The binder covers a stretch of β-strands and adjoining loops on a DUF4178 domain-containing protein from Pseudomonadota, a surface where acidic and aromatic side chains lie close together. The binder is an antibody Fv, numbered sequentially along its heavy and light chains.

Target: MQIVLERGVDDIVFGMTEAELVTLLGEPDKVESDSEYGITRLFYYKRKLVLNIEDSNDSCLGWLEVHNHQARWLGLNPWTLAPDILLARLGHYLHDTYAVDDYGGMESYNFDRYWLELQYVLGDLSAFNFGVTYGADDRPLWPPR

Starting design: VH: QVQLQQSRAELARPGASVKMSCKASGYIYPGDRMQWVKQRPGQALEWIGYIRPGYGLTKNNQKFKDKATLTADKSSSTAYMQLSSLTSDDSAVYYCARTSGGKSYWGQGTTLTVSS VL: DIVLTQSPAILSVTPGDSVSLSCRASQSVGNLLHWYQQRSHESPRLLITYATDLASGIPSRFSGNGSGTDFTLNINSVETEDFGMYFCQQFSRRPYTFGGGTKLEIK

Structure prediction before any mutation:
């Protein structure tokens, strides 16, 4: 499983519709709809992925949660790296700095300009979450498919 | 294009509480932060805190921990700030601001006047 | 708390002049610094984000430079709509803090 920032995971690409994702992955194990934010969440338990379909983006995939600790980014496994090493490599790759949200036993590290969030639970990376980025007109920069 | 519409001006007596609103329109991401900022006349801006409405998570400036309570209503895309135990020092303009993807959008402000 | 010190407090200029406004942090904030404009009776308007990046819809006569502790907002050829207050804000460490502001006024 390969994480590609600003693009997606493996053949899962930002900008795909729910129908395209179901064709690619099969039926999700669970679907949650949050009408307040216009988000439909598709849960794939075996893949350990959550896919957010966004009504405000023409009901297209705009956000991914990666809970699969076997996933890789640039050949590295983020879950096996020390937190400071992972954050430094991401910062260098993005030419950007992160902000920290500390909630006690959970910390969230955010590269807000790149729609990237790392969630740590009790000092261990739990989830690698990221989304499509946006242009100057506040429209998503859908990657080519 | 994100727009933030804040509630109307409030007049309150010392010791009372008030609850202000900030309604967002346009695209909102679950991890977005709705921030609140205080500005007294002729003074610098003070950061009160933020709420991440999609997660229901808040962080307050320690200075405002017992003064301001931040909440959100997901069904109406509205964030709220309640100010309690009001004093004359709470008289200010209060702004909500959204920070998303390195951008910052501000509401028009809500003026609170606390008078005896 | 990170203290942001802005100078000068007041800057009187004629339209067409070029100016530089300073913001100095009490400790490093990297590039996690915003510049805002606030005209009288208006909400703040984002000019520069991440110390150097021009915000959407902001004229190119505005520019920012600096990192760490020393930051500058530049305004080339000041226009009449540019008069007002200018604030820096750091978002590196909570509580986020603002500078005291620089008033840009007509000479």
């Amino acid at each position: 499983m390969q994480i590609v920032l600003e693009r997606g995971v493996d053949d899962i690409v930002f900008g795909m519709t729910e129908a395209e994702l179901v064709t690619l992955l099969g039926e999700p194990d669970k679907v949650e709809s949050d009408s307040e934010y216009g988000i439909t969440r598709l849960f794939y338990y075996k893949r350990k992925l959550v896919l957010n379909i966004e009504d405000s983006n023409d009901s297209c995939l705009g956000w991914l949660e990666v809970h699969n600790h076997q996933a890789r980014w640039l050949g590295l496994n983020p879950w096996t790296l020390a937190p400071d090493i992972l954050l430094a490599r991401l910062g260098h790759y993005l030419h950007d700095t992160y902000a920290v949200d500390d909630y006690g036993g959970m910390e969230s590290y955010n590269f807000d300009r790149y729609w990237l969030e790392l969630q740590y639970v009790l000092g261990d990376l739990s989830a690698f979450n990221f989304g499509v980025t946006y242009g100057a007109d506040d429209r998503p920069l859908w990657p080519p498919r | 294009q994100v727009q933030l519409q804040q509630s109307r001006a409030e007049l309150a007596r010392p010791g009372a509480s008030v609850k202000m609103s900030c309604k967002a329109s346009g695209y909102i991401y679950p991890g977005d932060r709705m921030q609140w900022v205080k500005q007294r006349p002729g003074q610098a801006l003070e950061w009160i805190g933020y709420i991440r409405p999609g997660y229901g998570l808040t962080k307050n400036n320690q200075k405002f921990k017992d003064k301001a309570t931040l909440t959100a209503d997901k069904s109406s895309s509205t964030a709220y700030m309640q100010l309690s135990s009001l004093t004359s020092d709470d008289s200010a303009v209060y702004y909500c601001a959204r920070t998303s993807g390195g951008k910052s959008y501000w509401g028009q402000g809500t003026t609170l006047t606390v008078s005896s | 708390d990170i203290v942001l010190t802005q100078s000068p407090a007041i800057l009187s200029v004629t339209p067409g002049d070029s100016v530089s406004l300073s913001c100095r942090a009490s400790q490093s904030v990297g590039n996690l610094l915003h510049w805002y404009q606030q005209r009288s009776h208006e909400s703040p308007r984002l000019l520069i984000t991440y110390a150097t990046d021009l915000a959407s819809g902001i004229p190119s006569r505005f520019s920012g430079n600096g990192s760490g502790t020393d930051f500058t907002l530049n305004i080339n050829s000041v226009e009449t709509e540019d008069f007002g207050m200018y604030f820096c804000q750091q978002f590196s460490r909570r509580p986020y803090t603002f500078g005291g502001g620089t008033k840009l006024e007509i000479k």

All structures here, and all verdicts on whether binding rises, falls or holds, come from computation rather than measurement. Each design is compared with the reference, the best design so far. The first reference is the starting design, which has no reliable modelled placement on the target.

## Design 1: heavy Y29K

Heavy Y29K, in CDR-H1, is predicted to improve binding. The Fv now settles into a defined position, with the lysine against target W115 and Y134. Its long, flexible chain may fit beside these rings more easily than tyrosine does. This design becomes the reference.

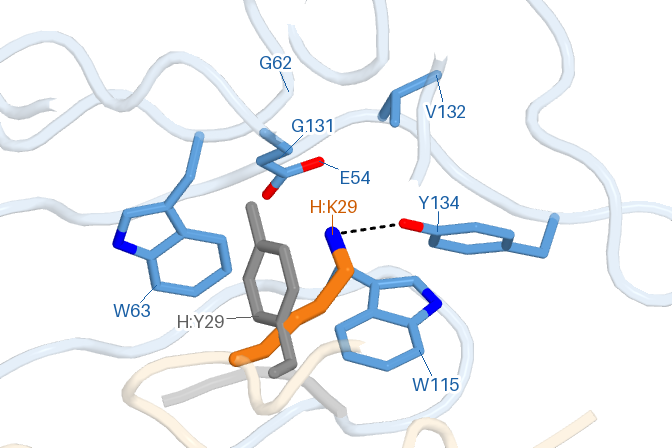
Heavy Y29K near target W115 and Y134, with the old side chain in gray, the new one in orange and target residues in blue. In every panel, a dashed line is a polar contact in that particular model; some don't hold up in repeat predictions, and the text doesn't count them.

## Design 2: light Y50D

Light Y50D, in CDR-L2, brings a large predicted loss. The tyrosine lies against target R113, and with aspartate the complex can no longer be modelled reliably. An opposite charge apparently cannot substitute for a broad ring beside this arginine. The reference stands.

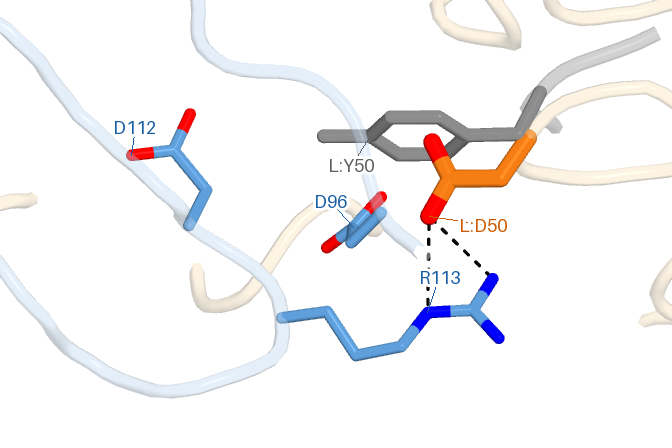
Light Y50D with target D96, D112 and R113.

## Design 3: heavy G102A and light Y96F

Together, heavy G102A in CDR-H3 and light Y96F in CDR-L3 are computed to be strongly unfavorable. In the reference, the glycine grazes target D112 and R113, and the tyrosine grazes target D101. The variant has no dependable placement and is dropped. Either the added methyl or the missing hydroxyl could be responsible.

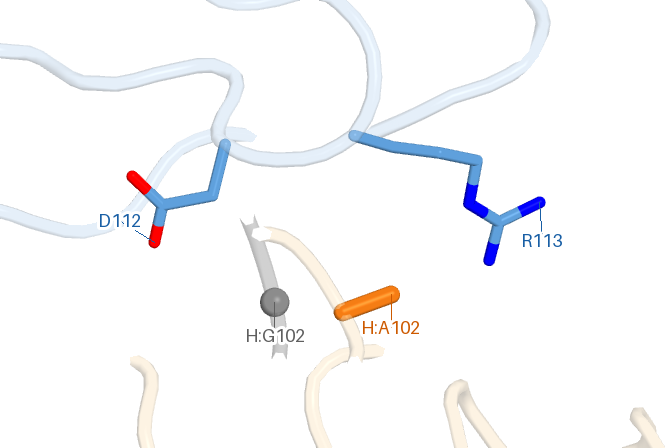
Heavy G102A with target D112 and R113.

## Design 4: heavy Y27G and K29F

Heavy Y27G and K29F, both in CDR-H1, are predicted to impair binding severely. Heavy Y27 rests against target I39, E54 and S56 and hydrogen-bonds to E54, while heavy K29 meets target W115 and Y134. With both replaced, the binding mode becomes uncertain. An aromatic residue at 29 recalls the starting design, but the pair cannot be separated, and neither is kept.

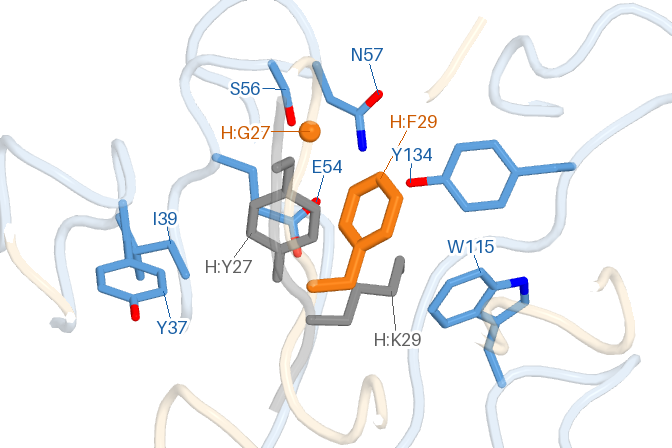
Heavy Y27G and K29F with target I39, E54, S56, W115 and Y134.

## Design 5: heavy Y27N

Heavy Y27N leaves predicted binding about the same. Asparagine retains only the contact with target S56. Meanwhile, heavy P30 reaches target I39, heavy P53 meets target Y37, and heavy Y55 hydrogen-bonds to target W63, perhaps compensating. The ring at 27 seems dispensable, though the reference keeps it.

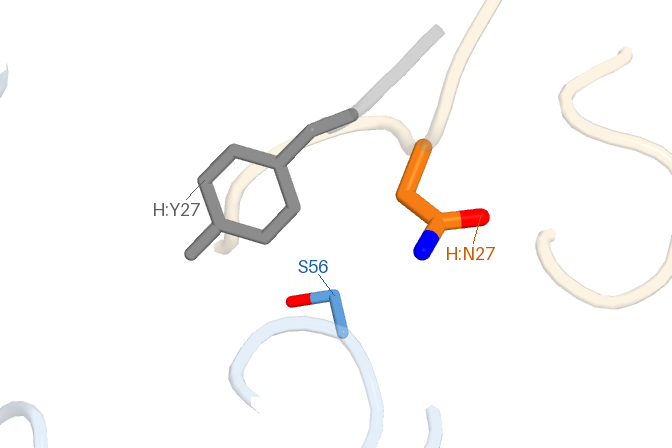
Heavy Y27N beside target S56, with the old binder laid onto the new pose.

## Design 6: light Y96K

Light Y96K is computed to be neutral. Tyrosine only brushes target D101, and lysine finds no lasting partner despite that nearby acid. This tolerance casts some suspicion on heavy G102A in design 3, without isolating it. The reference is unchanged.

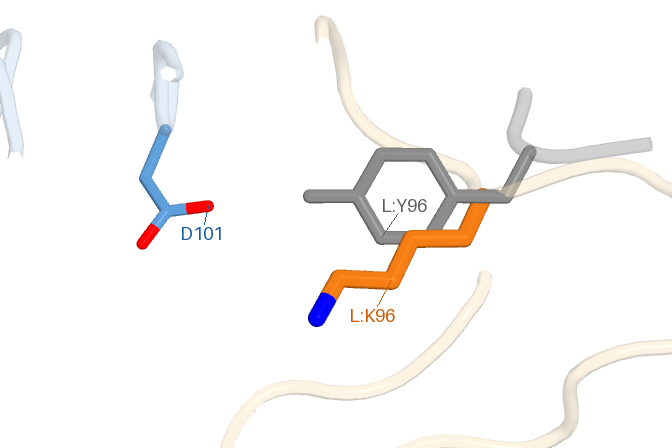
Light Y96K with target D101.

## Design 7: light S92R

Light S92R, in CDR-L3, gives a predicted gain. Serine just reaches target V100. Arginine lies along target Y98 and hydrogen-bonds to both its side chain and its backbone, while its own backbone bonds to that of target V100. Length and hydrogen-bond donors probably matter here, since no salt bridge forms. This is the new reference.

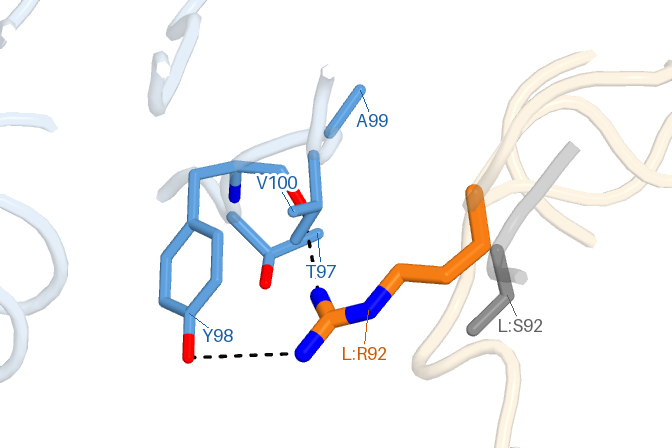
Light S92R with target T97, Y98, A99 and V100.

## Design 8: heavy P30K

With heavy P30K, in CDR-H1, predicted binding holds level. Proline contacts target E54 and N57, whereas lysine forms a salt bridge with target E65 but also approaches the positive target R41. Attraction and repulsion may cancel. Heavy Y27 adds contacts with target Y37, G38 and D55, to no net benefit, and proline stays.

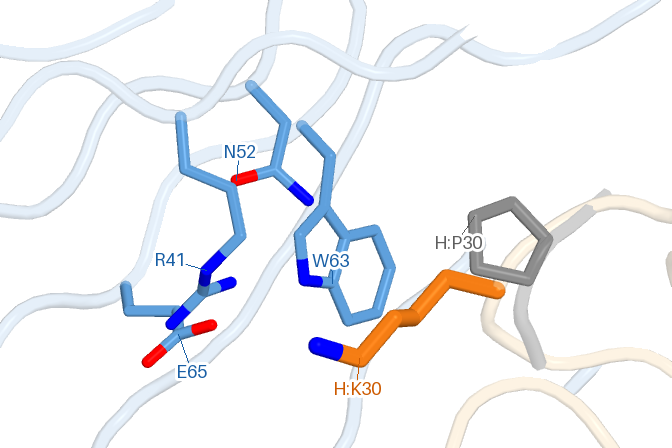
Heavy P30K with target R41 and E65, the old binder superimposed on the new pose.

## Design 9: heavy P53I and light Y50K

Combining heavy P53I in CDR-H2 with light Y50K produces a large predicted loss. The proline lightly touches target Y37, the tyrosine lies against target R113, and the variant has no trustworthy placement. Lysine could repel that arginine, but removing proline could also reshape CDR-H2. Both replacements are discarded.

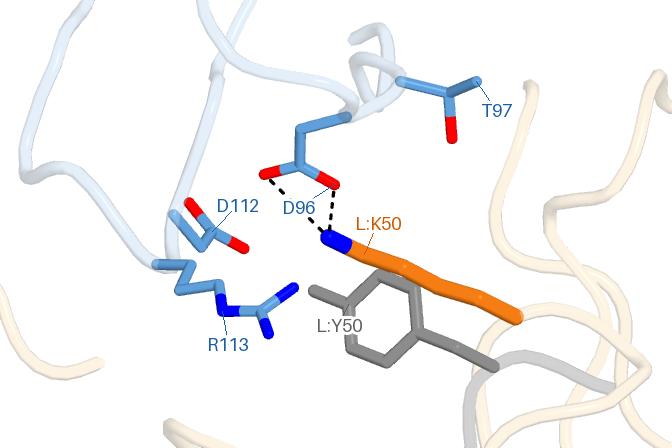
Light Y50K with target D96, D112 and R113.

## Design 10: heavy R33K

Heavy R33K, in CDR-H1, makes little computed difference. Lysine preserves the arginine's salt bridge with target D112, and light R94 picks up a contact with target Y103. Either positive side chain seems adequate here. The reference retains arginine.

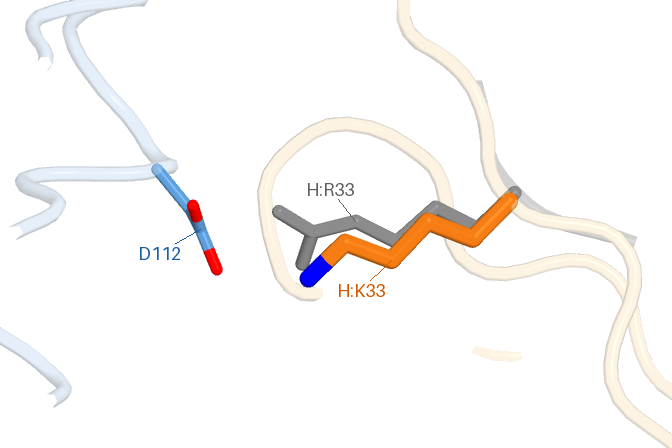
Heavy R33K with target D112.

## Design 11: heavy Y55I

Heavy Y55I, in CDR-H2, is computed to be unfavorable. Tyrosine sits against target I39 and hydrogen-bonds to target E54, while isoleucine holds no persistent contact. It probably lacks both the reach and the polar tip this site uses, so tyrosine remains.

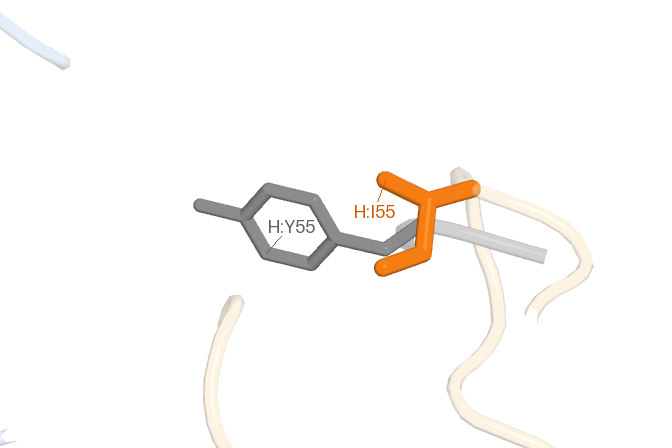
Heavy Y55I, with the old binder laid onto the new pose and no target residue close enough to draw.

## Design 12: heavy K29H and light Y50A

Heavy K29H with light Y50A is predicted to impair binding greatly. In the current reference, heavy K29 contacts target W115 and Y134 and forms a salt bridge with target D138. Histidine is shorter and mostly uncharged, and alanine removes the ring beside target R113. Either could explain why the Fv loses its defined position. Neither is carried forward.

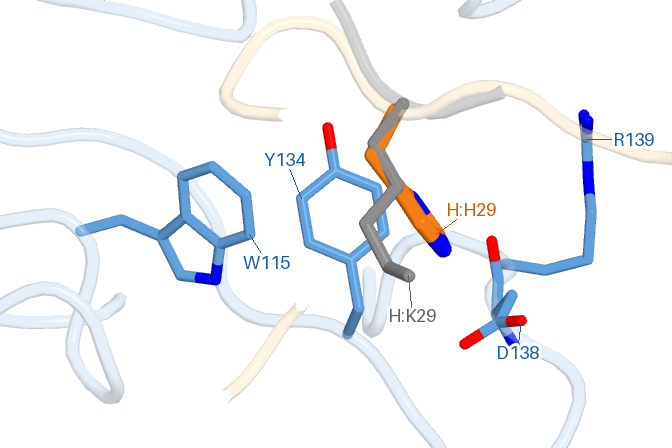
Heavy K29H with target W115, Y134 and D138, the variant laid onto the earlier pose.

## Design 13: heavy R33K and light Y50L

The pairing of heavy R33K and light Y50L is computed to be highly unfavorable. The original residues engage target D112 and R113 respectively, and the variant yields no credible complex. Because heavy R33K alone is neutral on this same reference, light Y50L is the likely cause. Hydrophobic bulk seems a poor substitute for a flat ring, and the reference stands.

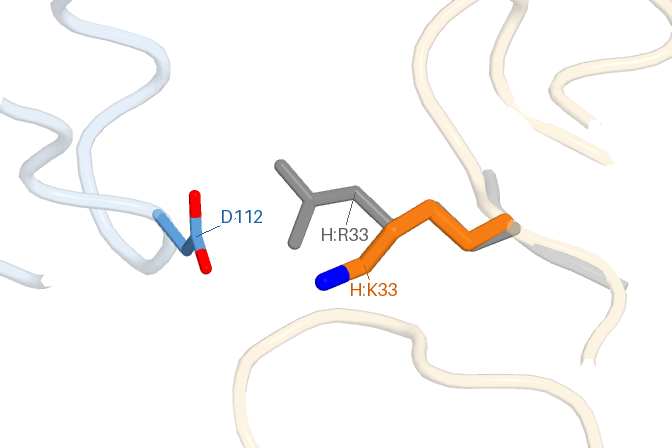
Heavy R33K with target D112, the variant superimposed on the earlier pose.

## Design 14: light L32N and R94S

Light L32N in CDR-L1 and light R94S in CDR-L3 yield a large predicted gain. Leucine rests against target T97 and A99, whereas asparagine hydrogen-bonds to the backbone of target Y98. Serine gives up the arginine's salt bridge with target D101 and merely skims V100 and D101.

Heavy Y50 now contacts and hydrogen-bonds to target D101, and heavy K59 bonds to the backbone of target D102. The smaller serine may make room for them, but neither replacement can take the credit alone. Both enter the reference.

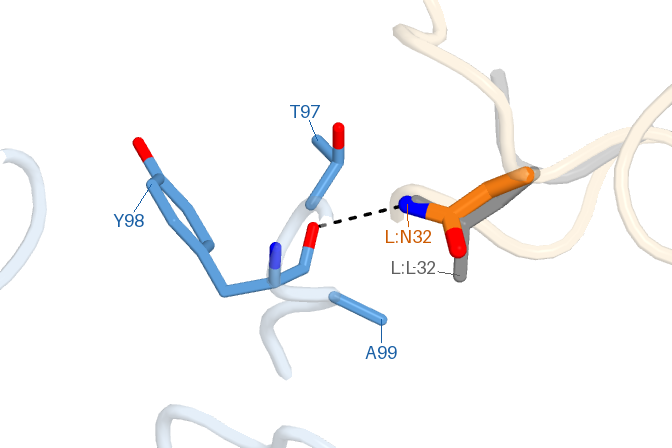
Light L32N with target T97, Y98 and A99.

## Design 15: light G30I

Light G30I, in CDR-L1, has essentially no predicted effect. Isoleucine meets target T97 more fully than glycine does. Light N31 and N32 gain hydrogen bonds to that threonine, and light S94 gains a backbone bond with target V100. However, light N31 releases target D96 and heavy P30 leaves target I39. The exchanges may balance, and glycine stays.

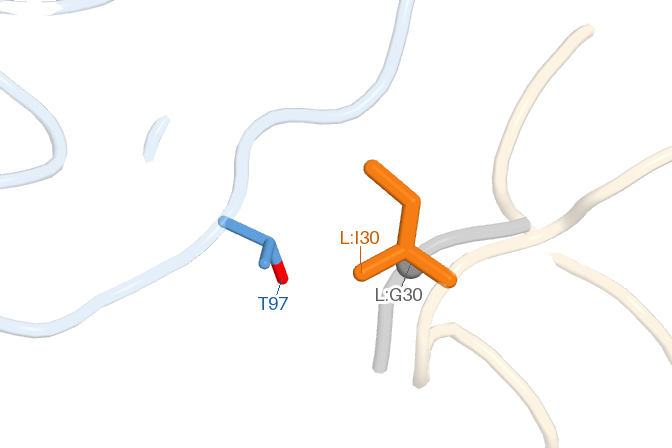
Light G30I with target T97.

## Design 16: heavy G101E

Heavy G101E, in CDR-H3, is predicted to preserve binding. Glycine skirts target D112, R113 and W115, while glutamate touches and hydrogen-bonds to W115. Heavy Y27 gains contacts too, but the salt bridge from heavy R52 to target E117 disappears, as do contacts of heavy P30 and P53. These losses may offset the additions, and the replacement is not kept.

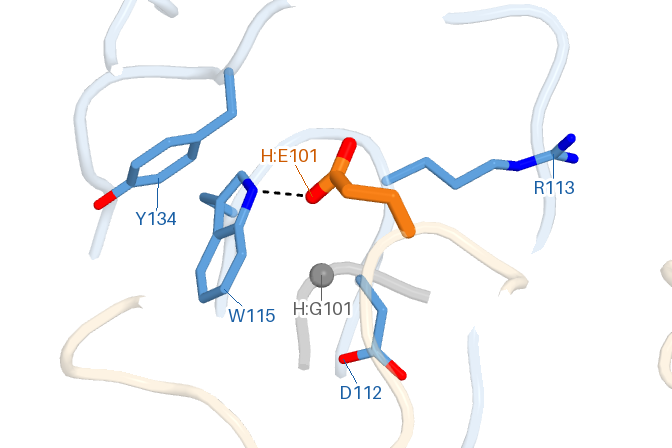
Heavy G101E with target D112, R113 and W115.

## Design 17: heavy G31M

Heavy G31M, in CDR-H1, is computed to be favorable. Glycine has no steady partner, but methionine nestles among target W63, N110, D112, W115, L116 and E117. Its flexible, nonpolar chain probably fills unused space by the tryptophans. Heavy P30 shifts from target I39 to W63, heavy Y55 engages target E65, and heavy K74 leaves target E36. This design becomes the reference.

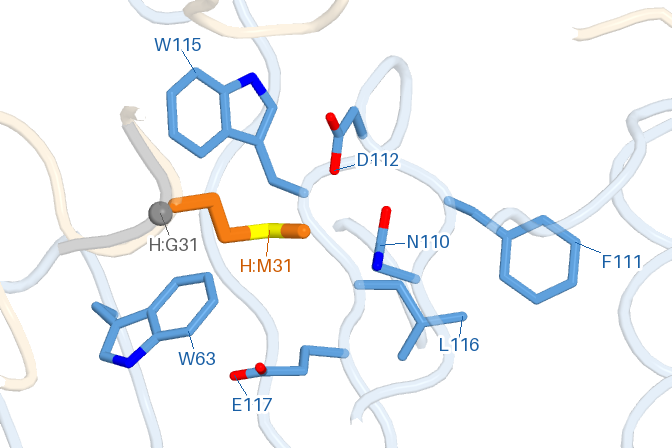
Heavy G31M among target W63, N110, D112, W115, L116 and E117.

## The resulting design

Design 17 is the best overall, carrying heavy Y29K and G31M with light L32N, S92R and R94S. Its interface is modelled with confidence, and its predicted binding far exceeds that of the start.

Final design: VH: QVQLQQSRAELARPGASVKMSCKASGYIKPMDRMQWVKQRPGQALEWIGYIRPGYGLTKNNQKFKDKATLTADKSSSTAYMQLSSLTSDDSAVYYCARTSGGKSYWGQGTTLTVSS VL: DIVLTQSPAILSVTPGDSVSLSCRASQSVGNNLHWYQQRSHESPRLLITYATDLASGIPSRFSGNGSGTDFTLNINSVETEDFGMYFCQQFRRSPYTFGGGTKLEIK

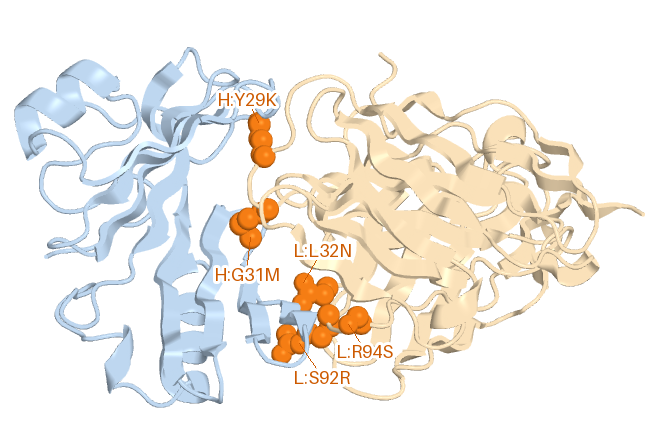
The final complex, with the target in pale blue, the binder in pale orange and side chains that differ from the start as orange spheres.

## What the predictions favor

Around target W63, W115 and Y134, the predictions favor long, flexible side chains: lysine at heavy 29 and methionine at heavy 31. Along target Y98 to V100, they favor hydrogen bonds to the backbone, supplied by arginine at light 92 and by asparagine at light 32, the latter tested only alongside serine at light 94.

Target R113 appears to want the ring of light Y50, and the region around target W63 and E65 suits the ring and hydroxyl of heavy Y55. Either arginine or lysine at heavy 33 serves target D112. The final model also pairs heavy R52 with target E117, heavy K103 with target D138 and light D53 with target R113, though these positions are untested.

The predictions argue against removing light Y50 or heavy Y55 and, less directly, against rings at heavy 29. They also discourage adding a charge or a contact for its own sake: at heavy 30, heavy 101 and light 30, new interactions come with repulsion or losses elsewhere and bring no computed gain.